# Changing a nanobody against a DUF3861 family protein

The target is a DUF3861 family protein from Pseudomonadota: MQMRQYRYRVTLEQLTDSHGVPTDRKPLQFEVGNHDDIISVVTWIRSRGDFSSQAEAAAFGVGLKLFGGAILANKDDPLLSSFLPQLYQFVKDFKAGSSDIQGKE

The starting nanobody, numbered sequentially rather than by an antibody scheme, is: QVQLVQSGGGLVQAGGSLRLSCAASVRLNEAYFVGWYRQAPGKQRELVADISGDGNAKYADSGKGRFTISRDNAKNTVYLQMNRLKPEDTAVYYCHALDVVQILDDAWGQGTQVTVSS

The two are predicted to dock like this:
Amino acid sequence: MQMRQYRYRVTLEQLTDSHGVPTDRKPLQFEVGNHDDIISVVTWIRSRGDFSSQAEAAAFGVGLKLFGGAILANKDDPLLSSFLPQLYQFVKDFKAGSSDIQGKE
Amino acid sequence: QVQLVQSGGGLVQAGGSLRLSCAASVRLNEAYFVGWYRQAPGKQRELVADISGDGNAKYADSGKGRFTISRDNAKNTVYLQMNRLKPEDTAVYYCHALDVVQILDDAWGQGTQVTVSS
């Protein structure tokens, strides 16, 4: 049975350069699959309260899932695949809040 | 949806041993961490031990040296061997399967009582 994947269109629009000057660059756009419902994951991360803003939580959640998805899609690459155990441990620790805080509501 | 069915547990004298079992309804692949947690009356649930998909085990200080977590992929089951039990180990024990690829997918076992009498 094939693994189910959600499909996403990602658009990155640069609003300003590094000096705050507005830009008119063509947005970067691409399509990618992921095994996870990234929008629901972001909603969950926002509810956790780990970040000071909703934008930071969204950036973290989208970044985590896209980075992880890229690693999983390139399991034949020794550098990328060698990071997979560390990625899995990070996600486990993040979901638990941390090994030192287990048991807090 | 992963379902976890626990077995083992019960009443044991201090110094005795018990083995808890946690059987999963689906194959536990490399994306699953499986852990044992316990909750004593009036206390918060705490991690006792967990084991990664590739078999790397970690232990909380409360059971280190006395408890052993293991994973039998052929039986799709995770075990917690508890030796030299103390009255302080009395709690409800829960197994937990945590998916690190589909991050919102967690499963808890039903819980089993462990009672250690002096």
């Amino acid at each position: 049975m094939q693994m189910r994947q959600y499909r996403y269109r990602v658009t990155l629009e640069q609003l300003t350069d590094s000096h705050g000057v507005p830009t008119d660059r063509k947005p970067l756009q691409f399509e990618v699959g992921n095994h996870d419902d990234i929008i629901s994951v972001v909603t969950w991360i926002r509810s956790r309260g780990d970040f000071s803003s909703q934008a930071e939580a969204a950036a973290f959640g989208v970044g985590l899932k896209l980075f992880g998805g890229a690693i999983l899609a390139n399991k034949d690459d020794p550098l990328l695949s060698s990071f997979l155990p560390q990625l899995y441990q990070f996600v486990k620790d993040f979901k638990a809040g941390s090994s030192d805080i287990q048991g807090k509501e | 949806q992963v379902q976890l069915v626990q077995s083992g547990g019960g009443l044991v004298q201090a110094g005795g041993s018990l083995r808890l079992s946690c059987a999963a309804s689906v194959r536990l692949n490399e994306a699953y961490f499986v852990g044992w947690y316990r909750q004593a009356p009036g206390k918060q649930r705490e991690l006792v031990a967990d084991i990664s998909g590739d078999g790397n085990a970690k232990y909380a200080d409360s059971g280190k040296g006395r408890f052993t977590i293991s994973r039998d992929n052929a039986k799709n089951t995770v075990y917690l061997q508890m030796n030299r039990l103390k009255p302080e180990d009395t709690a409800v024990y829960y197994c937990h399967a945590l998916d690190v690829v589909q991050i919102l997918d967690d499963a808890w076992g039903q819980g089993t009582q462990v009672t250690v009498s002096s």

Nothing here has been measured; all structures and effects on binding are predictions.

## Asp50 to Tyr

Changing the binder's Asp50 to Tyr is strongly disfavored by the calculation. This CDR2 aspartate forms a salt bridge with target Lys92, which a bulky, neutral tyrosine cannot replace. Either charge or size could be responsible, but the variant cannot be placed reliably on the target, so its contacts are unknown.

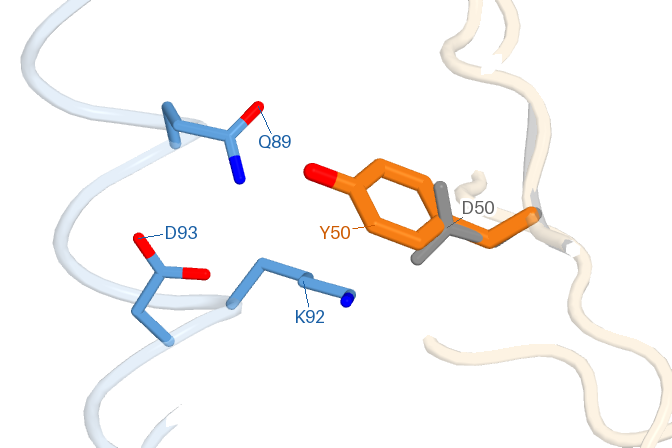
Asp50 to Tyr, overlaid on the earlier pose, with the old side chain gray, the new one orange, and target Gln89, Lys92 and Asp93 blue. These views use one predicted model apiece and draw its polar contacts as dashes; the discussion ignores those that don't recur across predictions.

## Asp50 to Leu, Leu104 to Asp, Asp106 to Asn

Together these changes are heavily disfavored, and no dependable complex emerges. They remove the charges that pair with target Lys92 and Lys95. They also put a carboxylate where CDR3's Leu104 rests against target Ser40, Val41 and Trp44, probably a costly place to bury a charge.

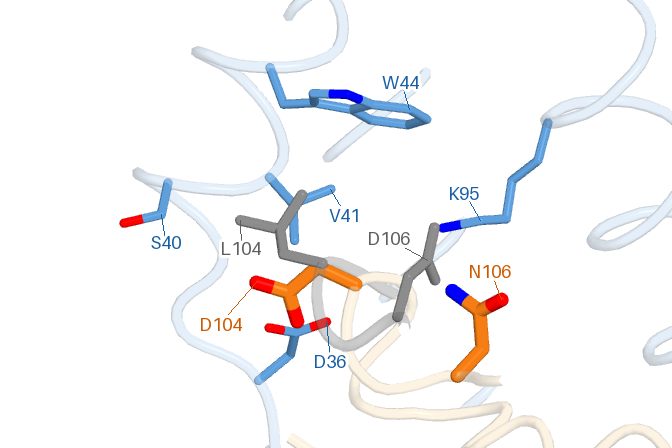
Leu104 to Asp and Asp106 to Asn, with target Val41, Trp44 and Lys95.

## Val101 to Ala

The calculation favors alanine at this CDR3 position, making it the best design so far. Valine touches target His35, Leu72 and Tyr88. Alanine keeps only the first of these, along with the backbone hydrogen bond to target Lys65, while the binder's Gln102 gains packing against target His35. A smaller side chain may let the loop settle more comfortably.

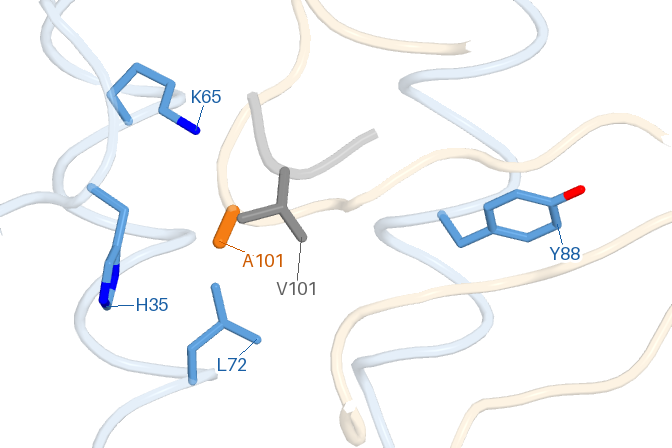
Val101 to Ala, with target His35, Lys65, Leu72 and Tyr88.

## Asn29 to Trp, Gln102 to Arg

This pair is favored, and both changes are carried forward. In CDR1, Asn29 has no steady partner, whereas tryptophan just grazes target His35. Arg102 lies against that histidine as glutamine does. Such small differences do not explain the gain or show which change supplies it.

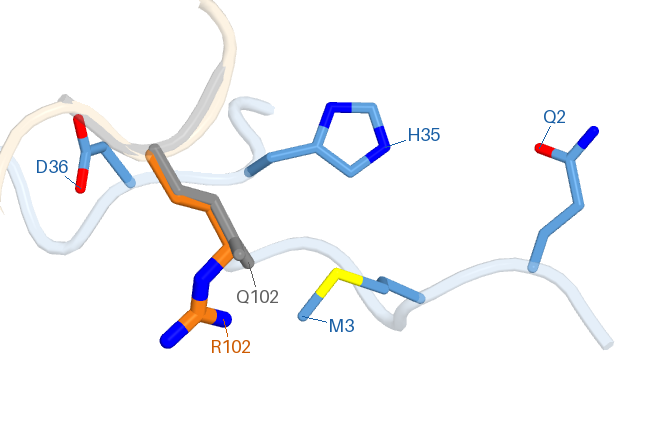
Gln102 to Arg, with target Met3, His35 and Asp36.

## Phe33 to Leu, Arg102 to Phe, Asp106 to Glu

The calculation strongly disfavors this variant and leaves its placement uncertain. CDR1's Phe33 lies against target Leu84, Pro85 and Tyr88, a surface that leucine may cover less well. The other changes remove a charge beside target His35 and lengthen the acid paired with target Lys95, so no single cause stands out.

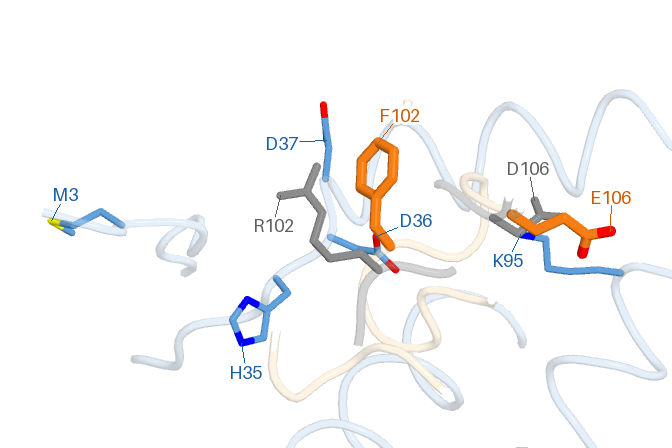
Arg102 to Phe and Asp106 to Glu, with target His35, Asp36 and Lys95.

## Trp29 to Asn, Asp99 to Pro, Leu104 to Phe

These three are disfavored by a wide margin, with no trustworthy bound structure. The binder's Trp29 and Asp99 only brush target His35 and Met3, respectively. Still, proline could distort the CDR3 backbone, and a rigid ring may not fit leucine's place against target Val41 and Trp44.

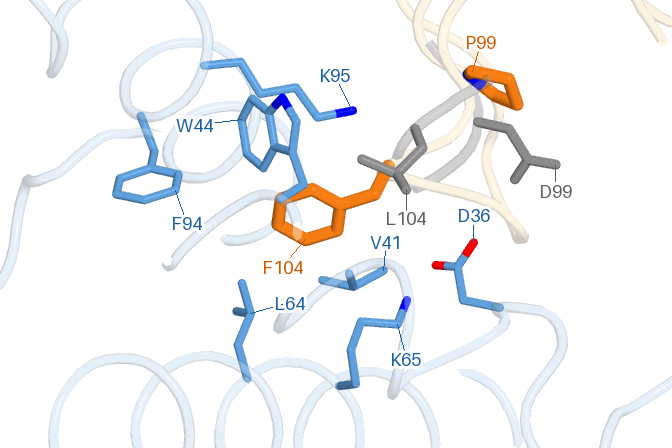
Leu104 to Phe and Asp99 to Pro, with target Val41, Trp44 and Lys95.

## Val100 to Leu

The calculation is essentially indifferent to leucine here, so valine stays. In CDR3, Val100 contacts target Leu84, Leu87 and Tyr88. Leucine trades the first for target Leu72 and Val91 and adds a backbone hydrogen bond to target Lys65. This hydrophobic patch seems to accept either side chain.

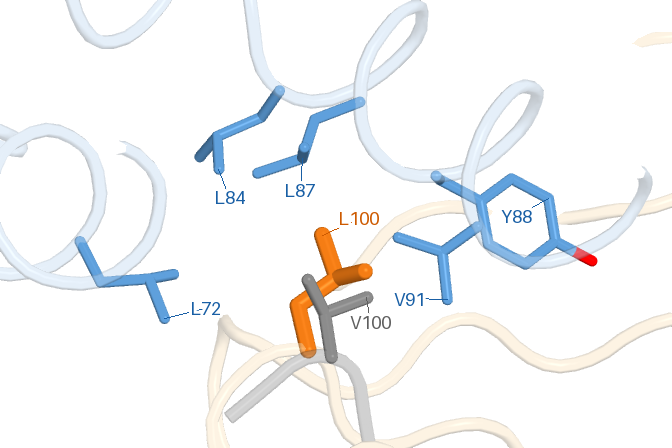
Val100 to Leu, with target Leu72, Leu84, Leu87, Tyr88 and Val91.

## Asp50 to Trp, Ala101 to Tyr, Ile103 to Trp

Introducing these aromatics is strongly disfavored. Ala101 sits against target His35, while Ile103 nestles among target Val41, Lys65 and Val91 and makes backbone hydrogen bonds to target Asp36 and Lys95. Large rings plausibly crowd this stretch of CDR3, and Trp50 cannot form the salt bridge to target Lys92. There is no reliable pose to check either idea.

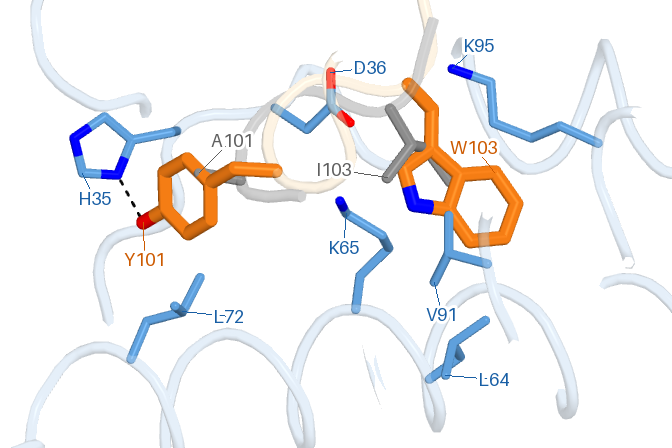
Ile103 to Trp and Ala101 to Tyr, with target His35, Lys65 and Val91.

## Phe33 to Met, Leu104 to Trp

This pair is heavily disfavored too, and the model finds no convincing fit. Flexible methionine replaces the ring beside target Pro85 and Tyr88, and a much larger side chain replaces leucine beside target Val41 and Trp44. Both remain hydrophobic, which suggests that shape also matters.

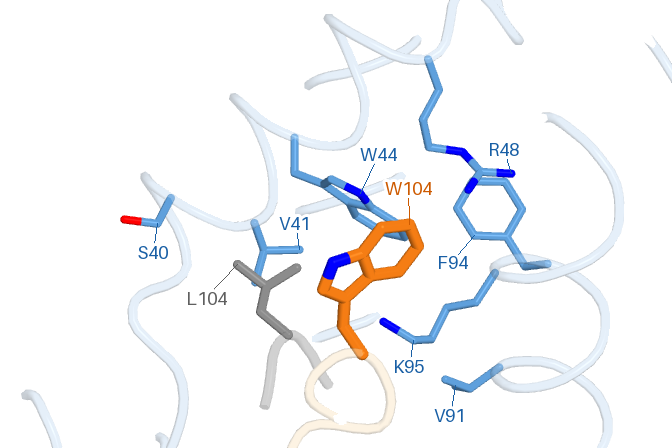
Leu104 to Trp, overlaid on the earlier pose, with target Val41, Trp44 and Arg48.

## Arg102 to Asn, Leu104 to Ser

The calculation strongly disfavors these shorter, polar residues and cannot position the variant with confidence. Serine probably leaves target Val41 and Trp44 poorly covered, although the loss of arginine against target His35 may contribute.

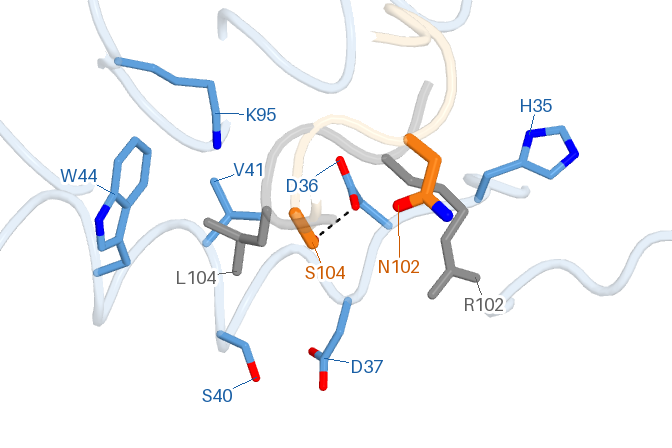
Leu104 to Ser and Arg102 to Asn, with target His35, Val41 and Trp44.

## Phe33 to Leu, Ile103 to Glu

This combination is sharply disfavored, leaving no credible complex. Glutamate would bring a charge into isoleucine's largely nonpolar seat by target Val41 and Val91, likely at the cost of shedding its water. The aromatic contact with target Tyr88 is also given up at binder position 33.

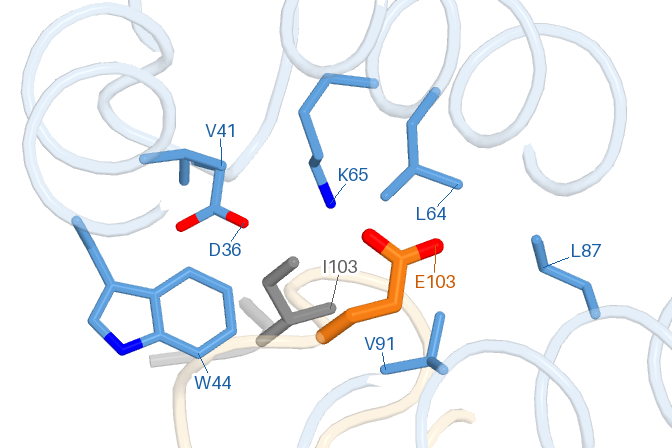
Ile103 to Glu, overlaid on the earlier pose, with target Val41, Lys65 and Val91.

## Phe33 to Lys, Ile103 to Val

Again the variant is strongly disfavored and its pose unresolved. Lysine brings a charge toward target Leu84, Pro85 and Tyr88, and valine shortens the side chain facing target Val41 and Val91. The lysine looks more disruptive, but neither change is tested alone.

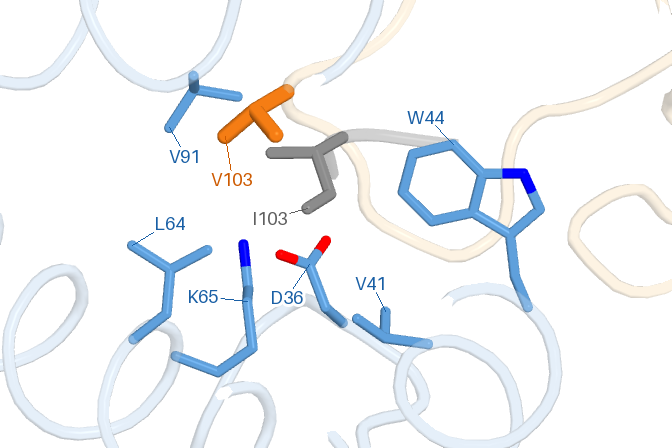
Ile103 to Val, with target Val41, Lys65 and Val91.

## Phe33 to Trp, Val100 to Leu

These changes are neither favored nor disfavored, and the best design so far stands. Tryptophan covers target Leu84, Pro85 and Tyr88 just as phenylalanine does, and Leu100 repeats the contacts it makes as a lone change. A larger ring appears to be tolerated at binder position 33.

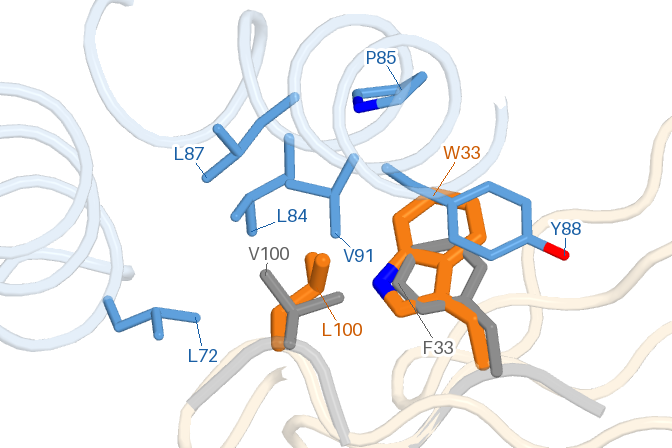
Val100 to Leu and Phe33 to Trp, with target Leu84, Pro85 and Tyr88.

## Glu30 to Tyr, Phe33 to Trp, Val100 to Leu

The calculation favors this variant, and all three changes enter the best design so far. Only CDR1's Tyr30 separates it from the preceding variant, so tyrosine makes the difference in this setting. It keeps glutamate's packing against target Lys75 but loses the salt bridge.

Trp33 retains the old ring's contacts, Leu100 reaches target Leu72 and Val91, and the binder's Leu98 loses its packing against target Lys92. The contacts offer no clear reason for the gain.

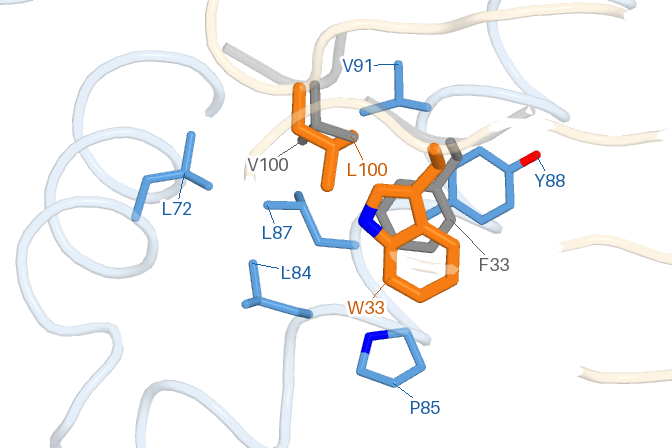
Val100 to Leu and Phe33 to Trp, with target Leu72, Pro85, Tyr88 and Val91.

## Tyr30 to Asp, Ala31 to Arg, Leu100 to Val

This set is strongly disfavored. Asp30 scarcely reaches target Lys75, where tyrosine packs. Arg31 exchanges alanine's faint contact with target Leu72 for faint ones with target His35 and Lys75, possibly bringing like charges together. Val100 loses target Val91 but gains a backbone hydrogen bond to target Lys65.

Farther away, the binder's framework Tyr37 loses its hydrogen bond to target Lys92, and Asp50 leaves target Tyr88. New packing by the binder's Leu98 and Leu104 apparently does not compensate.

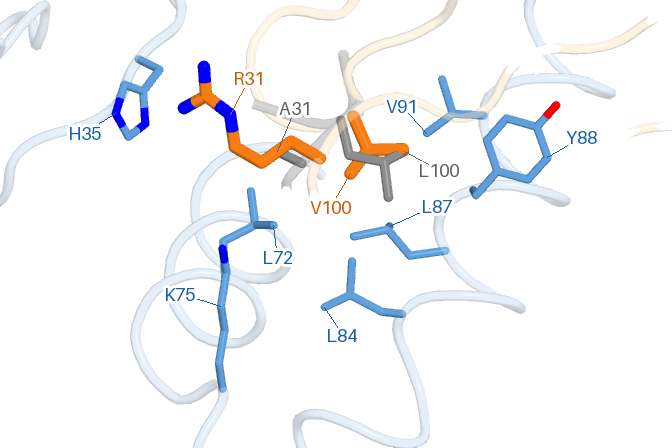
Leu100 to Val and Ala31 to Arg, with target His35, Lys75 and Val91.

## Tyr30 to Asp, Ala31 to Ser, Asp99 to Asn

These changes are favored by the calculation and are all kept. Here Asp30 replaces tyrosine's packing with a salt bridge to target Lys75. Ser31, whose alanine predecessor grazes target Leu72, and Asn99, at a position with no steady partner before, both lightly touch target Met3. The binder's Trp29 gains packing against target Met1 and Gln2.

The gains around CDR1 may outweigh two losses: Asp50's salt bridge to target Lys92 and Leu100's contact with target Leu72. Since Asp30 also appears in the preceding variant, the accompanying changes evidently matter.

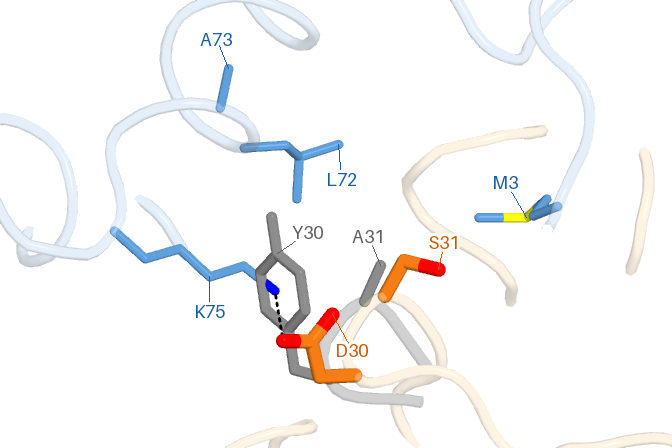
Tyr30 to Asp and Ala31 to Ser, with target Met3, Leu72 and Lys75.

## Ser31 to Gln

Glutamine is disfavored, so serine stays. Either residue only skims target Met3, but with glutamine the binder's Trp29 loses its packing against target Met1, Gln2 and Met3. That loss probably outweighs new contacts from the binder's Leu28 to target Gln2 and from Leu100 to target Lys65 and Leu72.

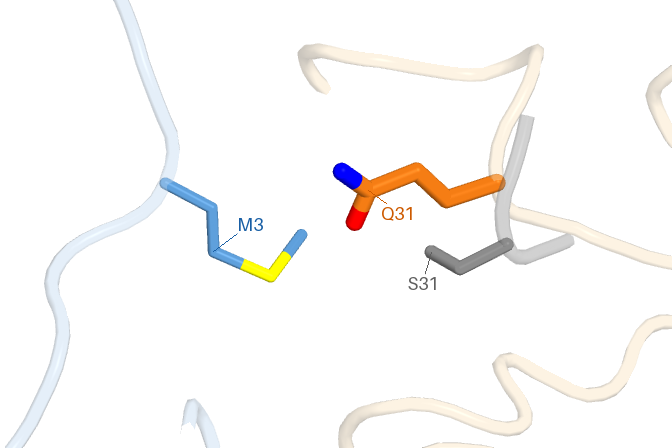
Ser31 to Gln, with target Met3.

## What this target wants from a binder

The best design overall, strongly favored over the start and with a confidently predicted interface, is: QVQLVQSGGGLVQAGGSLRLSCAASVRLWDSYWVGWYRQAPGKQRELVADISGDGNAKYADSGKGRFTISRDNAKNTVYLQMNRLKPEDTAVYYCHALNLARILDDAWGQGTQVTVSS

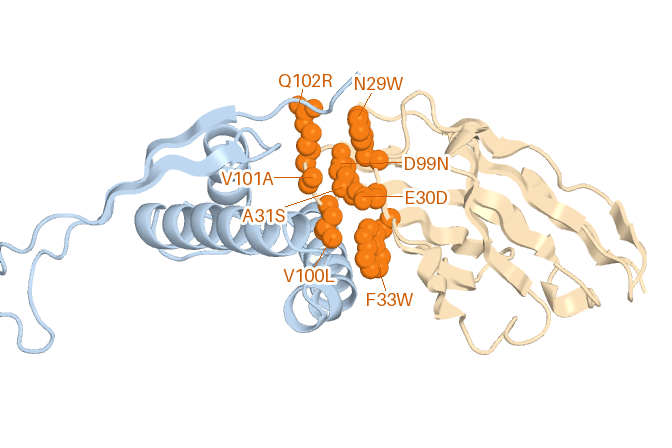
The whole complex, with the target pale blue, the binder pale orange, and side chains that differ from the start as orange spheres.

The predictions favor aliphatic CDR3 side chains against the target's helices: Leu98 and Leu100 by target Tyr88 and Val91, Ile103 by target Val41 and Val91, and Leu104 by target Trp44. Small Ala101 and long Arg102 meet target His35, and backbone hydrogen bonds secure the loop. In CDR1, they favor an aromatic at position 33 against target Pro85 and Tyr88, Trp29 against the target's N-terminus, and a small residue at 31.

Polar binder residues meet the target's lysines: Asp30 with Lys75, Tyr37 with Lys92, and Asp106 with Lys95. Asp50 is retained even though its salt bridge proves dispensable in the model.

The predictions argue against bulky residues at binder positions 31 and 50, nonaromatic ones at 33, and polar or aromatic replacements at 103 and 104. The warnings for 33, 103 and 104 are less certain, because they rest entirely on variants with several changes.